Designing a minibinder against bacterial guanylate kinase

The surface this binder covers on bacterial guanylate kinase is an exposed β-strand, together with the loop that follows it and the helices on either side. The binder is a 77-residue miniprotein. None of its versions has been made or assayed, so every structure and outcome here is a prediction.

The target sequence is: MKGSLFIISAPSGGGKGTLIREVLKRLDNVVLSVSFTTRPMRQGEEHGKDYFFVSHEEFKRLIEEGEFLEYAEVHGNFYGTSRKIVEDKLNQGYDVILEIDVQGAAAVKKLAPQSISIFILPPSYEVLRKRLLKRGTETAESLKTRLENARREVKCYKDFDYVVINDKLSDATKALLAIFLAERQKLSRQASKVEPIIESFDND

The starting binder is: QPPVYFGFISDEGVGVSFEEPPDKEYYSQMTIEQLEVQLAMLKYVLKRAEGRGSEEMLDELREQIALVEEVLKEKRQ

Predicted complex (target, then binder):
Amino acid sequence: MKGSLFIISAPSGGGKGTLIREVLKRLDNVVLSVSFTTRPMRQGEEHGKDYFFVSHEEFKRLIEEGEFLEYAEVHGNFYGTSRKIVEDKLNQGYDVILEIDVQGAAAVKKLAPQSISIFILPPSYEVLRKRLLKRGTETAESLKTRLENARREVKCYKDFDYVVINDKLSDATKALLAIFLAERQKLSRQASKVEPIIESFDND
Amino acid sequence: QPPVYFGFISDEGVGVSFEEPPDKEYYSQMTIEQLEVQLAMLKYVLKRAEGRGSEEMLDELREQIALVEEVLKEKRQ
Repeated sequence: MKGSLFIISAPSGGGKGTLIREVLKRLDNVVLSVSFTTRPMRQGEEHGKDYFFVSHEEFKRLIEEGEFLEYAEVHGNFYGTSRKIVEDKLNQGYDVILEIDVQGAAAVKKLAPQSISIFILPPSYEVLRKRLLKRGTETAESLKTRLENARREVKCYKDFDYVVINDKLSDATKALLAIFLAERQKLSRQASKVEPIIESFDND
Repeated sequence: QPPVYFGFISDEGVGVSFEEPPDKEYYSQMTIEQLEVQLAMLKYVLKRAEGRGSEEMLDELREQIALVEEVLKEKRQ
């Protein structure tokens, strides 16, 4: 049976990456969709894992070949999700995670209403702020911008099918796993298994 | 800064989102290589949206294409 597309978003700095890694460790037949990008690879990133890092010419060719399911331009850098890779994985029975911002999530949900959207929410503004400060990787200017973005982005929660509150990692992980497992139980996902069972009741 | 442009194209539908349409000043800050990718994206979306998209969406795409082409011409002089 075909897998489902899961859209996972969070406000700036909301910790969705850690939760996604926990799901990928604990649940079979789930993959993260790896985007193509024209931005340079940063230290610590790996081609084929964080992004497919491609030249502008390669990205342009992929556009012209109709490769992308969705794409965006952000401050002169281009990002795109491969239609072929996503569809191939879904057809193989994998659930596919699309990790994108709230604006992209809203757009994809409108165009693909069968997708499952999940918003990761910190338990409070103060907890988010403290988490960002503890990381020590932000300038004062960057922190202010992230907090302002987070204030706007959390108001998008109404557009999502599910919300997972990321307070304790273990509880949030259980909640996220539960959503994936529950979606696998929908009749449309189980039809090929159900039909032979029902037919077995027709035996004499 | 918000994403300048977001698109979605599938056999099931076509969609484009302009949260705030870029102006000439925005495009003038891009390199020729970046502008060439932007132009390819806009043209591809326009081609797929013809016959499917609203006239408002088509007109905005045409305006953006013209704007990118203008900036490219200026930078290539």

At the start, the binder's first strand, V4 to I9, pairs through backbone hydrogen bonds with target L69, Y71 and E73. Its second helix lies across target H56, F59, I63 and F78, while Y26 reaches from its first helix to target E73. Each candidate is made from the running best and compared with it.

The first candidate combines V4I and F6Y, and is predicted to be neutral. Both sit in the binder's first strand. Position 4 loses its backbone hydrogen bond to target E73, while the ring at 6 stays against target G104 and trades E70 and A107 for Y71 and A72. Another aromatic seems tolerable there, but the starting design remains the running best.

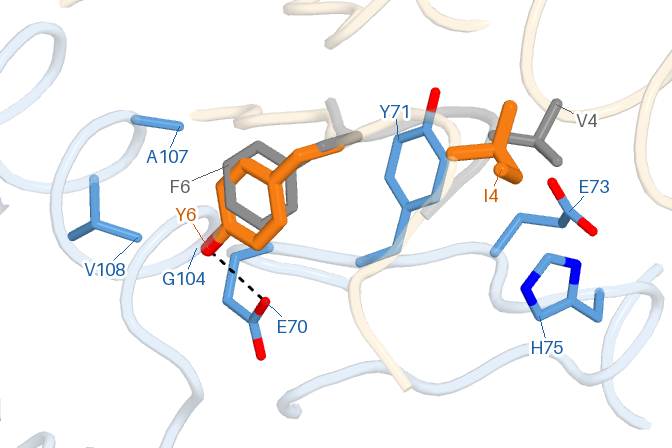
Binder swaps V4I and F6Y beside target E70, Y71, E73, G104 and A107, with old side chains gray, new ones orange and target residues blue. The close-ups each come from a single predicted structure, whose polar contacts are dashed; the description keeps to bonds found in a majority of the models.

Q1R, at the binder's N-terminus, is predicted to be harmless but no help. The glutamine hydrogen-bonds to target H75, whereas the arginine only grazes it, which suggests that this bond contributes little. The swap is not kept.

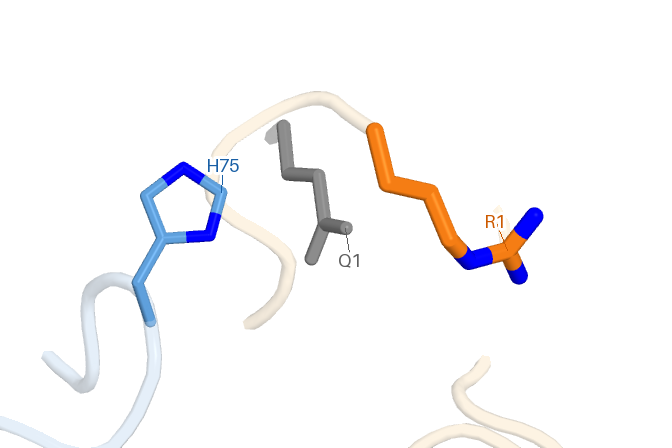
Binder swap Q1R beside target H75.

With D11H and E33L, the design ranks worse. Binder loop residue 11 loses a faint contact with target R83, and L33 in the second helix touches target E57 as well as H56. Binder E36 gains a salt bridge to target K60, but the I9 backbone lets go of target R83 and V37 leaves target F59. Those losses may explain the decline, though neither swap can be blamed alone.

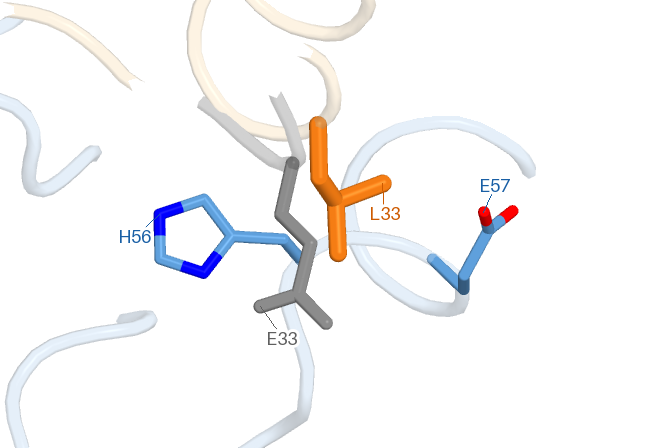
Binder swap E33L beside target H56 and E57.

Y26Q, in the first helix, is predicted to be strongly deleterious. The tyrosine rests against target E73 and hydrogen-bonds both to it and to the backbone of H75, while glutamine holds no stable contact. The binder's strand also loses the contact of Y5 with target Y71 and the bond from I9 to target R83. Glutamine can form hydrogen bonds too, but probably lacks the reach and flat surface needed here.

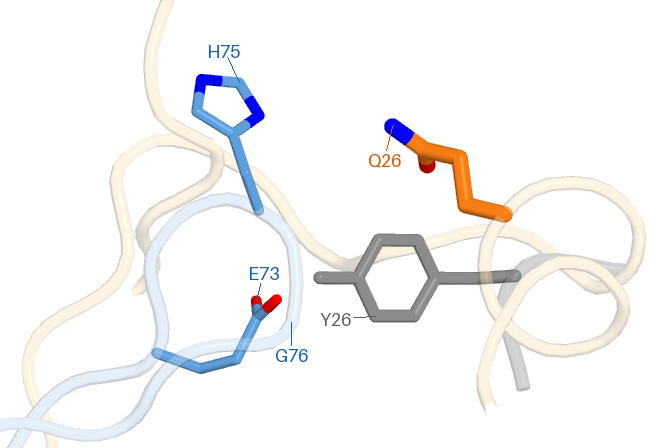
Binder swap Y26Q with target E73, H75 and G76.

Next come G15Y and S17E in the binder's second strand, and the modelled interface improves. Where glycine only skims target L111, the tyrosine lies against A107, and position 17 goes from no stable contact to a light touch on target Q103. Covering a small hydrophobic patch with a ring is the likelier source of the gain, although the swaps are not tested apart. Both enter the running best.

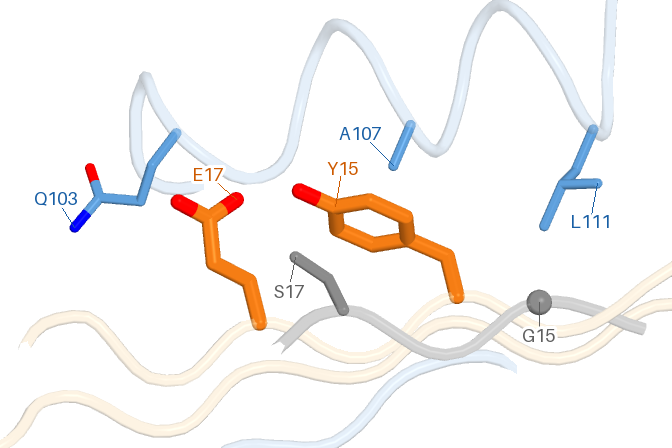
Binder swaps G15Y and S17E with target Q103, A107 and L111.

V37W, in the second helix, ranks far worse. Valine nestles among target H56, F59 and F78, and with tryptophan the binder can no longer be placed reliably on the target. There are no trustworthy new contacts to read, but the indole is presumably too large for that space.

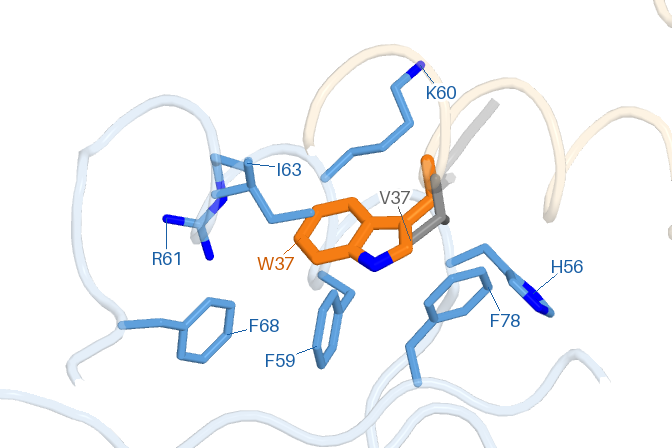
Binder swap V37W laid onto the earlier design's pose, among target H56, F59, K60, I63 and F78.

Y5F removes a hydroxyl from the first strand and is predicted to be helpful. The backbone bond to target E73 stays, while the side chain's packing against Y71 and E73 drops away in this model, so the local contacts do not explain the gain. Elsewhere, binder F6 reaches target V108, and S10 meets target L111 and hydrogen-bonds to its backbone, although E19 loses a salt bridge to target R152. The strand may simply settle better as a whole. F5 is carried forward.

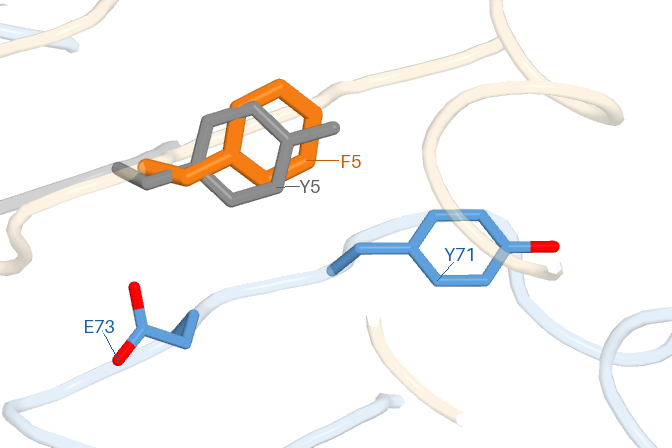
Binder swap Y5F beside target Y71 and E73.

The candidate carrying Q1W and V37Y underperforms badly in silico. No dependable binding arrangement emerges to replace the one in which Q1 bonds to target H75 and V37 sits among the target's aromatics. Since position 1 tolerates arginine and position 37 rejects tryptophan, crowding at 37 is the more plausible cause.

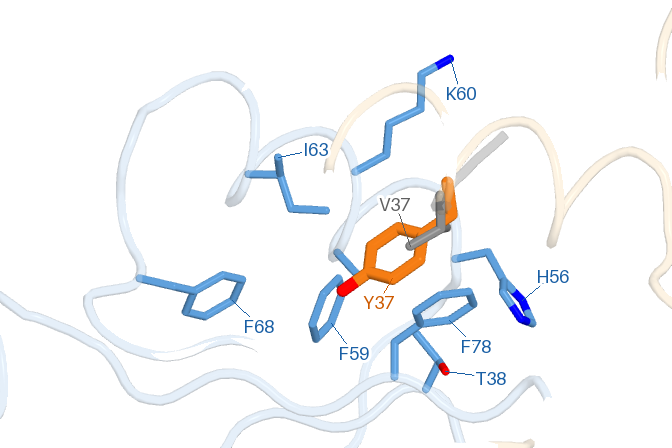
Binder swap V37Y laid onto the earlier design's pose, among target H56, F59, F68 and F78.

G7R and F8Y, neighbours in the first strand, are together predicted to be very harmful. Before the swaps, G7 pairs with the backbone of target Y71, and F8 contacts target L69, E70, V108, L111 and A112. Afterwards the binder shifts: R7 forms salt bridges with target E70 and D101, Y8 lies against Y71, and binder D11 pairs with target R83. Meanwhile, binder positions 4, 5 and 7 lose their backbone bonds to the target strand. The new charge pairs apparently cannot make up for the lost strand pairing and hydrophobic burial.

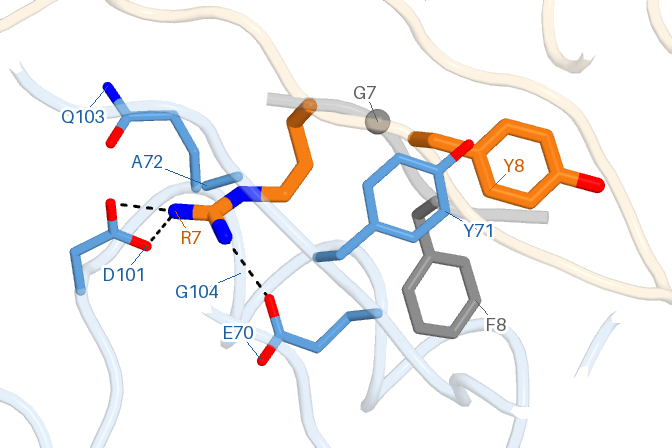
Binder swaps G7R and F8Y, with the old binder laid onto the new pose, near target E70, Y71, D101 and G104.

Combining G7Y with V37N also ranks far worse. The model finds no convincing placement, so neither the backbone bond from position 7 to target Y71 nor the packing at 37 can be assumed to survive. A ring at 7 might obstruct the close approach of the strands, and polar asparagine may suit target F59 and F78 poorly. Either could be enough.

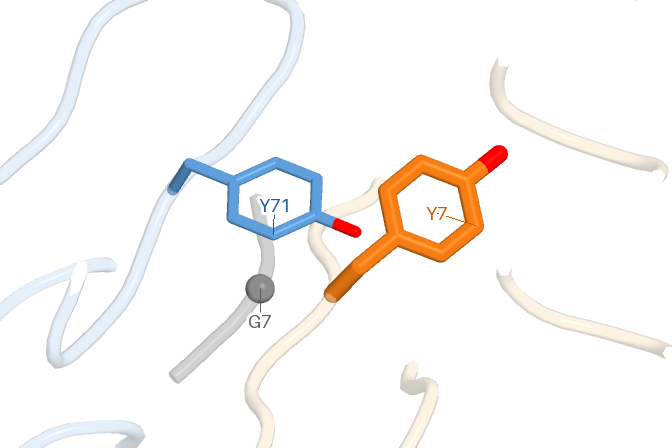
Binder swap G7Y beside target Y71.

With V37W and M41V in the second helix, the modelled interface deteriorates sharply. In the running best, M41 lies against target Y71 and F78, one turn along from V37, but the variant's position on the target is uncertain. V37W does the same alone, and shortening its neighbour evidently offers no rescue.

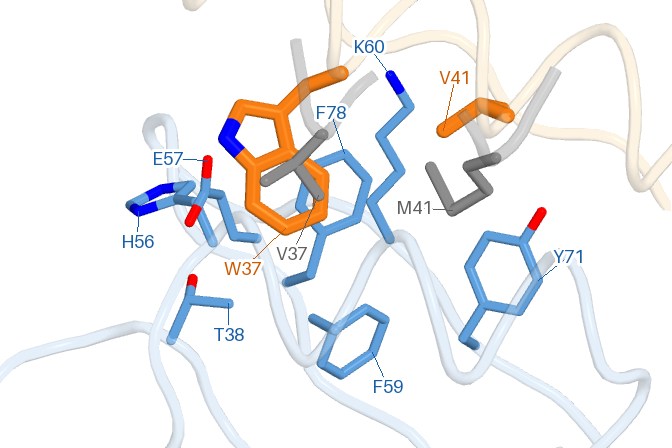
Binder swaps V37W and M41V among target H56, F59, Y71 and F78.

M30T with Q38Y is predicted to be strongly deleterious. Binder loop residue 30 loses its contact with target E73. In the second helix, Y38 keeps the glutamine's contact with target F78 and adds packing and a hydrogen bond to E73. That looks attractive locally, yet binder F6 comes away from target E70, I100 and V108. The pair may unseat the strand, though the share of each swap is unknown.

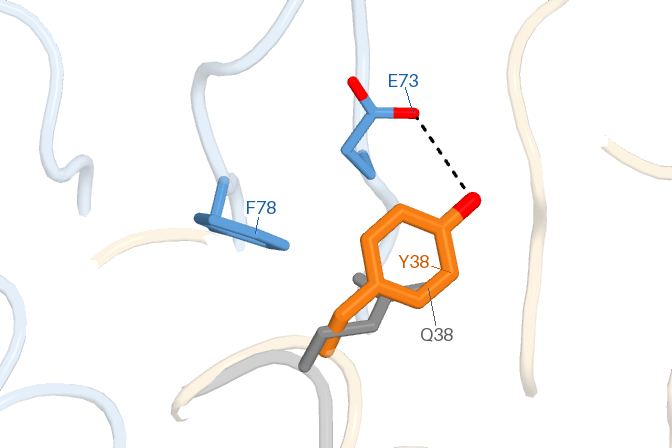
Binder swap Q38Y beside target E73 and F78.

F6K, alone in the first strand, underperforms in silico. Phenylalanine sits against target E70, I100 and V108, whereas lysine touches A72 and forms a salt bridge with D101. Binder F8 also moves off target L69 and L111 toward G104 and A107. The charge pair seems a poor exchange for hydrophobic packing by both rings.

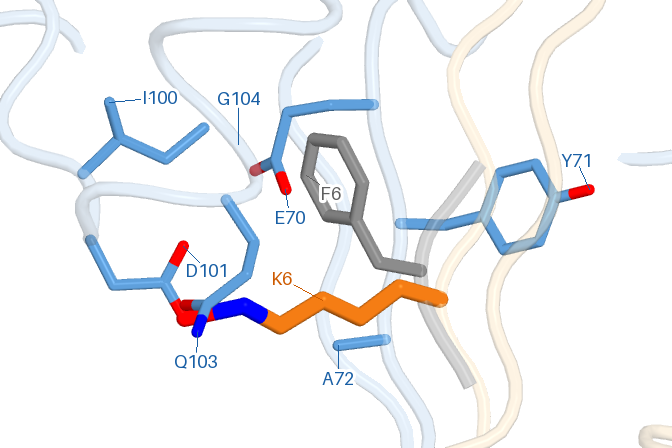
Binder swap F6K with target E70, A72, I100 and D101.

Arginine at the same position, F6R, likewise ranks worse. It makes the same contacts with target A72 and D101, binder F8 slides in the same way, and S10 loses its bond to the backbone of target L111. Set beside the neutral candidate containing F6Y, these results suggest that position 6 favors an aromatic ring over a positive charge, despite the acids nearby.

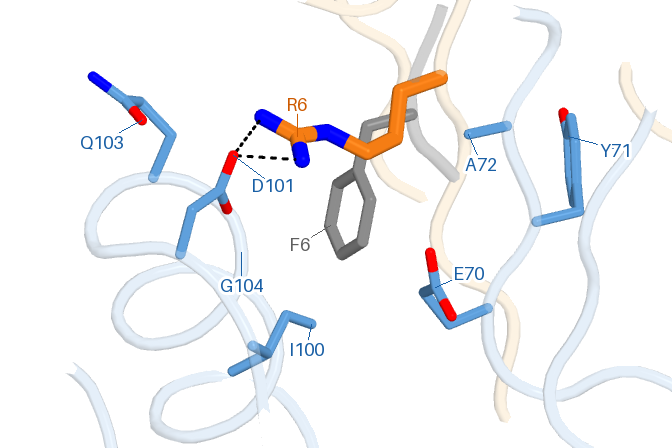
Binder swap F6R with target E70, A72, I100 and D101.

V45T and R48K, further along the second helix, are predicted to be beneficial. V45 has no persistent target contact in the running best, while the similarly sized threonine offers a hydroxyl and hydrogen-bonds to target Y71. Binder R48 sits close to the like-charged target R83, and the lysine stays clear. Binder M41 also gains target A72, as A40 loses target I63. The new bond, reduced repulsion or both could account for the improvement, and both swaps are kept.

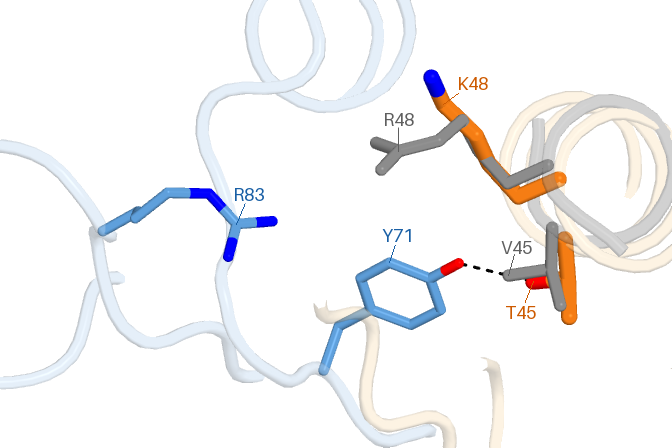
Binder swaps V45T and R48K with target Y71 and R83.

Pairing I9Y with Y26A is predicted to be very harmful. In the first strand, Y9 keeps the contact with target Y71 and the backbone bond to R83, and now leans on R83 too, but it no longer pairs with L69. Alanine at 26 gives up both packing and hydrogen bonding to target E73, and binder F6 drifts from target I100 and V108 toward G104 and A107. Given the result for Y26Q, losing that tyrosine could be sufficient, which leaves the effect of I9Y unresolved.

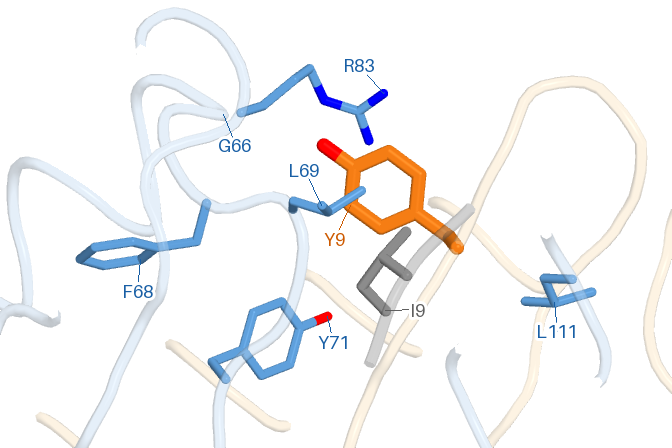
Binder swap I9Y near target L69, Y71 and R83.

The best design overall is therefore the one carrying Y5F, G15Y, S17E, V45T and R48K. It ranks far better than the start, and its interface is predicted with confidence.

Its sequence is: QPPVFFGFISDEGVYVEFEEPPDKEYYSQMTIEQLEVQLAMLKYTLKKAEGRGSEEMLDELREQIALVEEVLKEKRQ

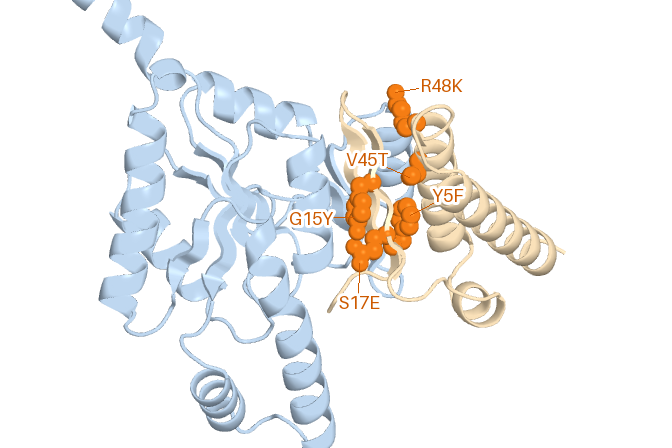
The whole final complex, with the target pale blue, the binder pale orange and the side chains that differ from the start as orange spheres.

What the predictions favor against this target is, first, a binder strand whose backbone pairs with target L69, Y71 and E73. Along it they favor phenylalanine over tyrosine at 5, an aromatic at 6 facing target I100 and V108, and the retention of G7, F8 and I9, although those are only altered in combination. Tyrosine at binder 26, held against target E73, appears to be a key anchor. In the second helix they favor a compact hydrophobic residue at 37 among target H56, F59 and F78, with Q38 and M41 left in place beside it.

Around that core, the predicted gains come from Y15 with E17, where the ring covers target G104 and A107, and from T45 with K48, which supply a hydrogen bond to target Y71 and keep positive charge away from R83. The predictions argue against bulky rings at 37, positive charges at 6, shorter side chains at 26, and new salt bridges gained at the cost of strand pairing or hydrophobic packing.